# A nanobody interface on a bacterial nucleotidyltransferase family protein

The binder covers a surface made of several strands, their neighbouring loops and an arginine-rich helical flank. This surface belongs to the target, a bacterial nucleotidyltransferase family protein. The binder is a nanobody (VHH) that approaches it mainly through its third complementarity-determining loop, CDR3.

Target sequence: MFDQMTYIKEAPWEEGLKEFIKKAKKQNIDWWLTGSCALSARGITVNPHDIDIMLNSKDENKIIEIFGDSMIEPLCNSEDWVVKKFAVLFLKTRIDLAFDPLDSLDKPEPSDCGPYAQNHLEEITWNREKIKVPPIELQLNINKRRGRTTRVRLIKEYMEQQNKTNP

Starting nanobody: QVQLVESGGALVQPGGSLRLSCAASGFFVSTLAMRWYRQAPGKEREWVAGIESEPGIKSYEDSVEGRFTISRDDARNTVYLQMNSLKPEDTAVYYCAALEELGEIRERMYWGQGTQVTVSS

The predicted pose of the binder on its target:
């Protein structure tokens, strides 16, 4: 016996991202998705536990206005981190917010969350929304560099499938 | 507690060689990306060389490639920078750094105190 209501339940990262998009639209916030959620939004099954959002500090007041009640780590400067500012939200899942990625993220070569990626974003459709994500090649390379062998295999399989359908 | 201690900085003539050492404690050098940075007087700190945790891929800033070699001795928990064909523009305080990944977009840098390299006749 099927209970059809249980079949519409989404993963926490999907619910969290939908809520983020809905609220961010109200204020025309300039943001992009990276990390494992950007892979999952392309259809690569990596089962994210967190959402990783890149932002520009020009929007920090908008972020505080919209999401302040959801912050579990308040917006702060970090001299020790590879971004200028960092915050954490909880919207159905943990959402990491990083502002103004630093040039060190592109050393020795461009990462999926650095200034190079920010200037070469790709647009994809997810849940009928257009969202910006890093080039898939940068995600392949950073995951190789970090030794994430299962993720590398899945990304390579995706890229091979894309070549067959769009040679 | 993560600690990085550089040594080997000295005064050397142009064309000379030095080997810098970075002794690590509180972690194994094979488990984090390790980097060398340098800061000349009045300049920003700049990346010089790096070695990844596994499989140990090495990389260099263009101006030092071919002259400098980064290496790692896991048994001594130490990272080295072999500097050959030194030039006056290599004069700087050299810093060892370790990069700890805490999340997809959250990374932390640990820094040593630095060692002075001076290249002059």

Numbering runs sequentially along each chain and follows no antibody scheme. All structures, and the effect of every edit, are inferred from computed predictions rather than measured. Each step modifies the template, meaning the best design so far, and is compared with it.

## CDR3 over the target's strands and loops

Step 1. Owing to S59N+R106Y, the complex is predicted to weaken greatly. In the template, binder Ser59 rests against target Pro108, while binder Arg106 forms a salt bridge with target Glu73 and lies against Phe86, near Arg94. The variant cannot be placed reliably on the target, so its contacts are unknown, and this step alone cannot separate the edits. Neither is kept.

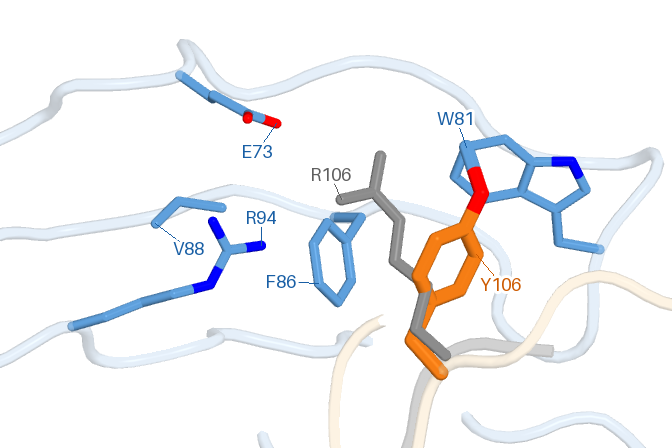
R106Y is shown with the old side chain in gray, the new one in orange, and target Glu73, Trp81, Phe86, Val88 and Arg94 in blue. Each close-up shows one of several predicted models, with close polar atoms joined by dashes; only those that persist from model to model count as bonds in the text.

Step 2. For R106Y alone, predicted binding deteriorates sharply relative to the template. Again no dependable arrangement emerges, so this edit suffices for a large loss without S59N. Tyrosine could offer a ring to target Phe86, but it lacks the positive charge that pairs with Glu73, a likely reason for the result. The binder keeps Arg106.

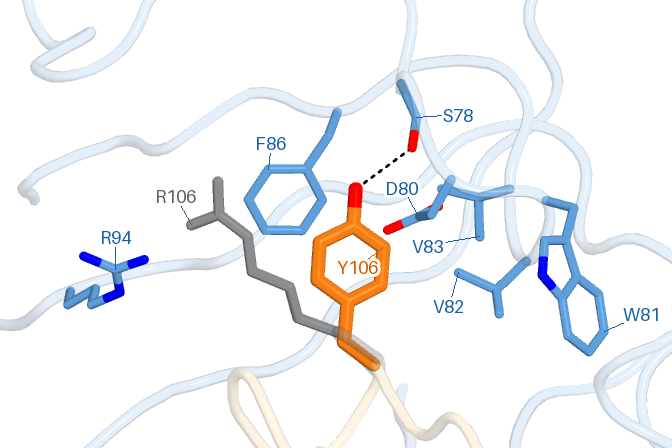
R106Y is shown with target residues including Asp80, Trp81, Phe86 and Arg94.

Step 3. The set G103Q+I105L underperforms the template by a wide margin in predicted binding. Binder Gly103 only grazes target Arg146, whereas binder Ile105 nestles among target Asp52, Met54, Phe86, Asp96, Ala98 and Cys113. The variant's placement is too uncertain to interpret. Losing glycine may restrict the loop, or leucine's different branching may fit poorly, but neither cause is isolated. Both edits are dropped.

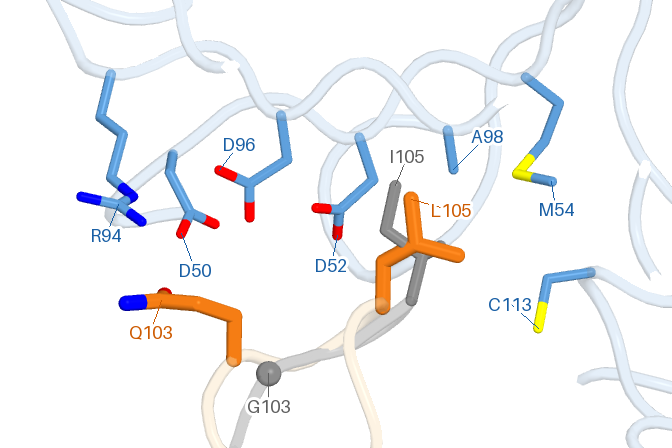
G103Q+I105L is shown with target residues including Asp52, Met54, Asp96, Ala98 and Cys113.

Step 4. The prediction for E107I is that binding is up, by a large amount. Binder Glu107 lies against target Val82 and pairs with Arg146; isoleucine keeps only the valine contact. Elsewhere, binder Glu52 and Glu104 gain salt bridges to target Arg145 and Arg146, respectively, while binder Glu101 loses its bridge to target Arg148. A nonpolar side chain probably suits the valine better, especially as other glutamates can satisfy Arg146. E107I enters the template.

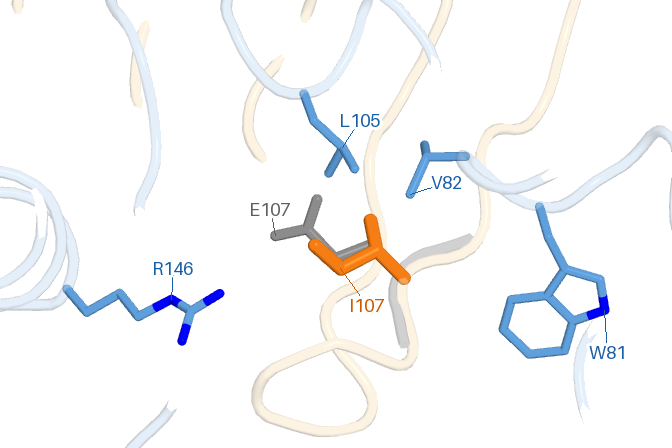
E107I is shown with target Trp81, Val82, Leu105 and Arg146.

Step 5. I105N, when placed in the template, leaves predicted binding about where it was. Asparagine still touches target Asp52, Met54, Ala98 and Cys113, loses Phe86, and hydrogen-bonds to the backbone of target Ile53 and Asp96. These polar bonds plausibly offset the reduced nonpolar packing. The template retains Ile105.

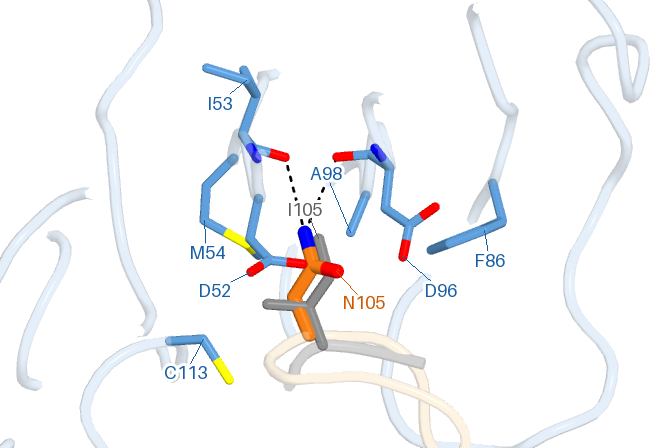
I105N is shown with target Asp52, Ile53, Met54, Phe86, Asp96, Ala98 and Cys113.

## CDR2 and the helical flank

Step 6. In comparison to the template, the binder carrying E54I shows a gain in predicted affinity. Binder Glu54 has no persistent partner on the target, and isoleucine only brushes target Arg145, so the contacts do not explain the gain. E54I is carried forward.

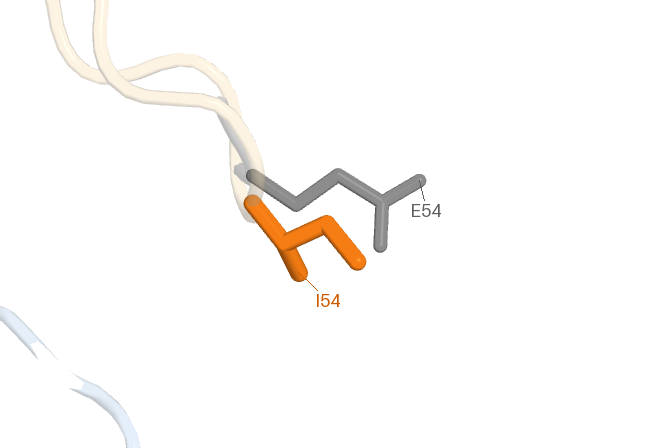
E54I is shown with no target residue near enough to draw.

Step 7. Owing to L32Y+P55S, the modelled complex strengthens. Binder position 32, in CDR1, makes no lasting target contact before or after. Binder Pro55 makes none either, but serine lies against target Arg145 and hydrogen-bonds to its backbone. Binder Ile57 and Ser59 also engage that arginine, and binder Ile107 gains a backbone hydrogen bond with target Val82. The new contacts suggest a role for serine, although a contribution from tyrosine cannot be excluded. Both edits join the template.

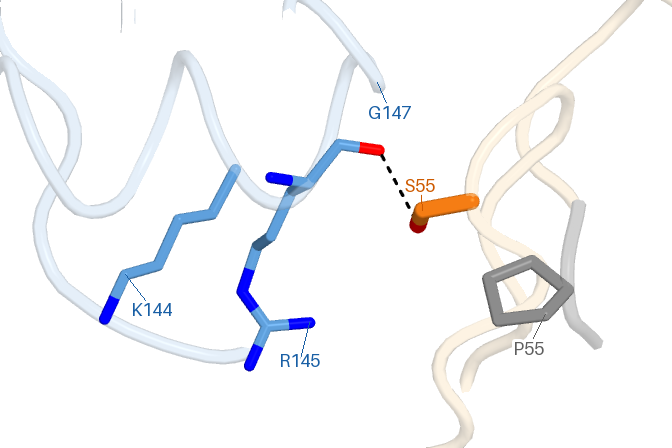
P55S is shown with target Lys144, Arg145 and Gly147.

Step 8. For E52W, computed binding deteriorates relative to the template. Binder Glu52 forms a salt bridge with target Arg145, whereas tryptophan spreads across target Ile142, Arg145 and Arg146 without a charge. Binder Arg35 gains hydrogen bonds to the target backbone, but binder Ser59 loses its bond to Arg145 and binder Ile105 parts from target Phe86. The broader packing apparently cannot replace the charge pair and the contacts lost with it. Glu52 stays.

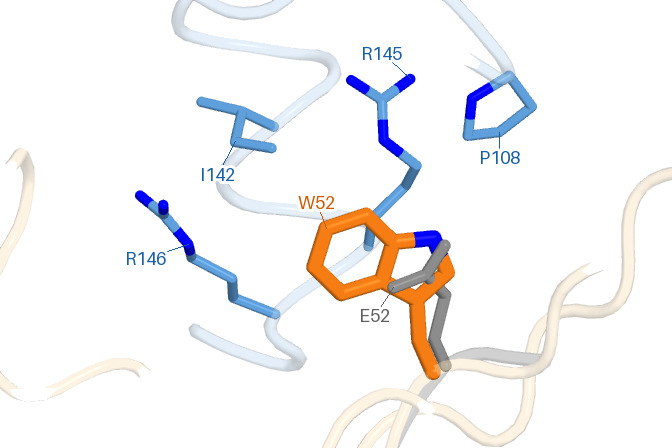
E52W is shown with target Pro108, Ile142, Arg145 and Arg146.

Step 9. The S53A variant roughly matches the template in predicted binding. Neither serine nor alanine holds a contact with the target, which is consistent with a dispensable hydroxyl. The edit is not adopted.

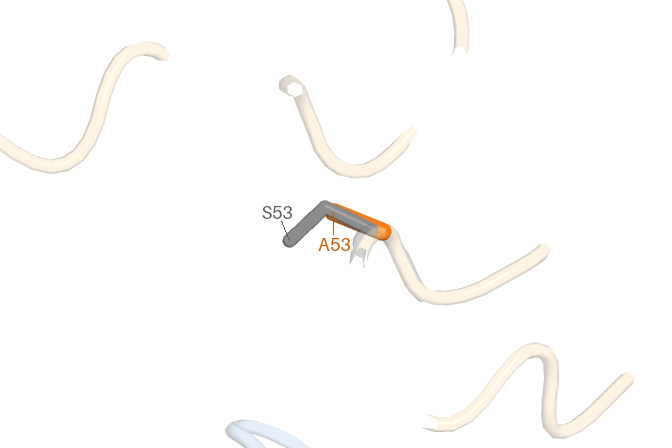
S53A is shown with no target residue within drawing distance.

Step 10. The prediction for S55D is that binding is down. Aspartate gives up serine's packing and backbone hydrogen bond with target Arg145. That arginine also loses its salt bridge to binder Glu52 and its contacts with binder Ile57 and Ser59, and now sits near the like charge of binder Arg35. An acid might seem suited to this basic flank, but the position probably needs a hydrogen-bond donor, which a carboxylate lacks. Ser55 remains.

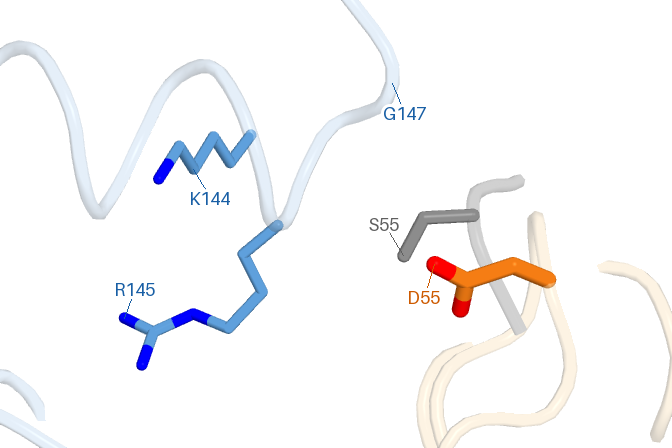
S55D is shown with target Lys144, Arg145 and Gly147.

## The margins of the site

Step 11. I107L, when placed in the template, leaves expected binding essentially unchanged. Leucine preserves the packing against target Val82, though not the backbone hydrogen bond. Target Trp81 trades binder Arg106 and Arg108 for binder Arg45 and Trp111, and binder Met109 loses its backbone bond with target Asp80. Either aliphatic side chain therefore seems adequate beside the valine. The template keeps Ile107.

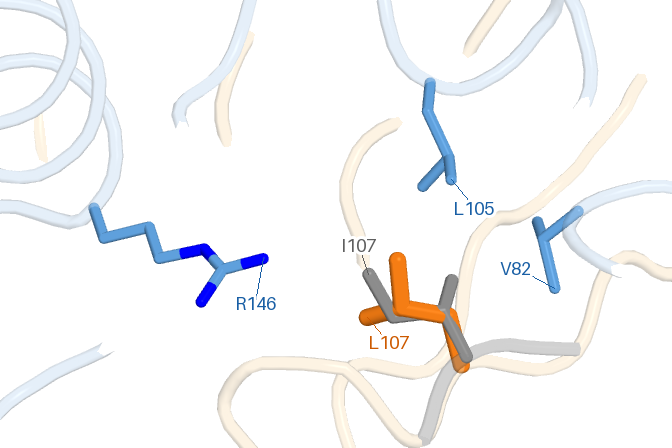
I107L is shown with target Val82, Leu105 and Arg146.

Step 12. In comparison to the template, the binder carrying S55T shows little change in predicted affinity. Threonine also bears a hydroxyl and keeps the hydrogen bond to the backbone of target Arg145, supporting the idea that a donor matters here. Binder Glu104 gains a bond to the backbone of target Ser36, while binder Arg108 loses its salt bridge with target Asp80. Serine is retained.

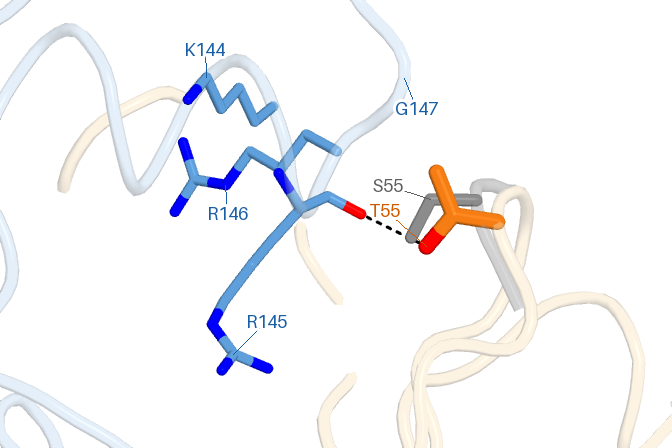
S55T is shown with target Lys144, Arg145, Arg146 and Gly147.

## Charged side chains across the interface

Step 13. Owing to R35V+E101W, the complex is expected to weaken greatly. Binder Arg35 lightly touches target Lys107 and Pro108, and valine makes no regular contact. Binder Glu101 pairs with target Arg146, and tryptophan replaces this salt bridge with packing against Ile142 and Arg146. Hydrogen bonds from binder Ser59 and Ile107 also disappear, despite new contacts with target Trp81. Losing the charge pair is a plausible cause, but R35V may contribute too. Neither edit is kept.

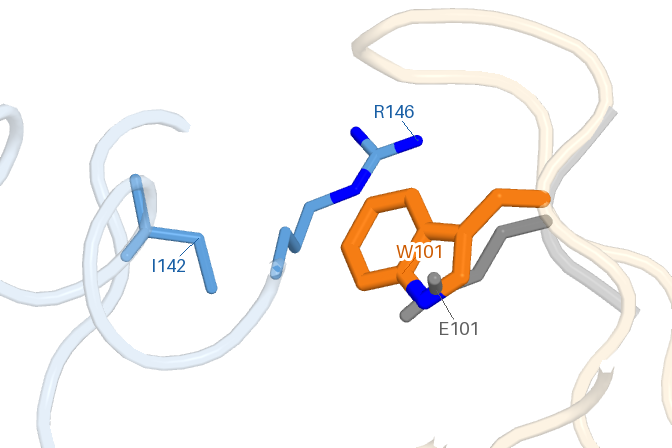
E101W is shown with target Ile142 and Arg146.

Step 14. For E101D+E104R, predicted binding deteriorates relative to the template. Binder Asp101 maintains the salt bridge to target Arg146. Binder Glu104, though close to the acidic target residues Asp52 and Asp112, bridges to target Arg146, Arg148 and Arg151, whereas arginine in its place merely rests against Asp52. The contacts point toward the charge reversal, although the edits are not tested separately. The template is unchanged.

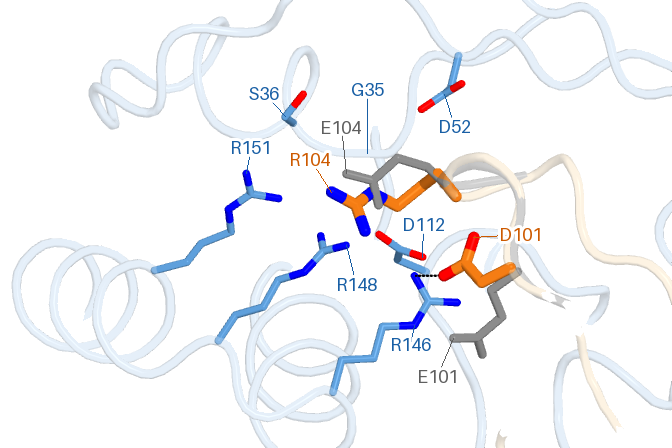
E101D+E104R is shown with target residues including Asp52, Asp112, Arg146, Arg148 and Arg151.

Step 15. The set E52N+R106Q underperforms the template heavily in predicted binding. Binder Asn52 still touches target Arg145 but forms no salt bridge, and binder Ser55 and Ile57 lose hold of that arginine. Binder Gln106 stays against target Trp81 and Phe86 and hydrogen-bonds to Arg94, but the bridge to target Glu73 is gone. Neutral amides thus preserve much of the local packing while removing charge pairs, which likely accounts for the loss, in unknown shares. Both edits are discarded.

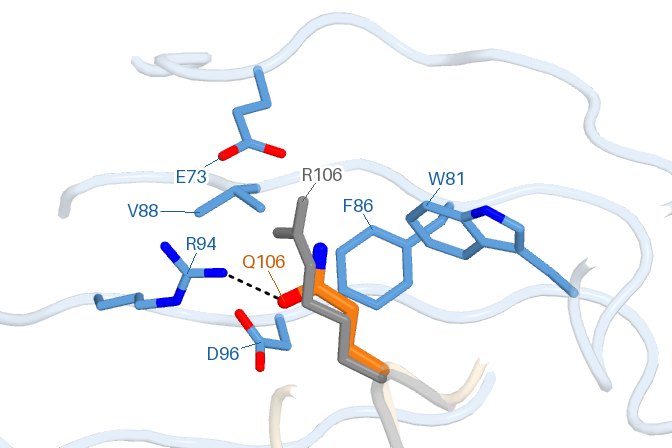
R106Q is shown with target Glu73, Trp81, Phe86, Val88, Arg94 and Asp96.

## The whole interface

The best design is the template formed in step 7, carrying L32Y+E54I+P55S+E107I. It is predicted to bind far better than the starting nanobody, and its interface is modelled with confidence.

Final nanobody: QVQLVESGGALVQPGGSLRLSCAASGFFVSTYAMRWYRQAPGKEREWVAGIESISGIKSYEDSVEGRFTISRDDARNTVYLQMNSLKPEDTAVYYCAALEELGEIRIRMYWGQGTQVTVSS

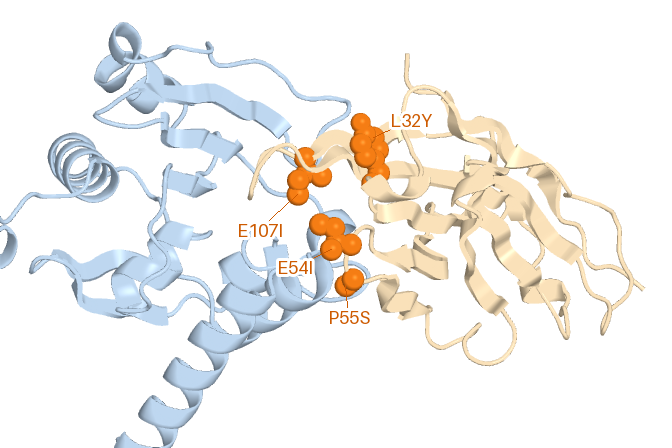
The whole final complex is shown with the target in pale blue, the binder in pale orange and the side chains that differ from the start as orange spheres.

In CDR3, the predictions favor acids at binder positions 101 and 104, facing the target's arginine cluster, and arginine at 106, paired with target Glu73. Binder position 107 does better with isoleucine or leucine against target Val82 than with glutamate, while 105 accepts isoleucine or asparagine over the strands. Binder Trp47, Arg108 and Met109 add contacts but are not varied.

In CDR2, the predictions favor a network around target Arg145, with glutamate at binder position 52 and serine or threonine at 55. They also prefer isoleucine to glutamate at 54, which meets target Gly147 in the final model. They argue against aspartate at 55, tryptophan at 52 and tyrosine at 106. With less certainty about the individual edits, they also disfavor G103Q+I105L and the combinations that neutralize or reverse the binder's charges at 52, 101, 104 or 106.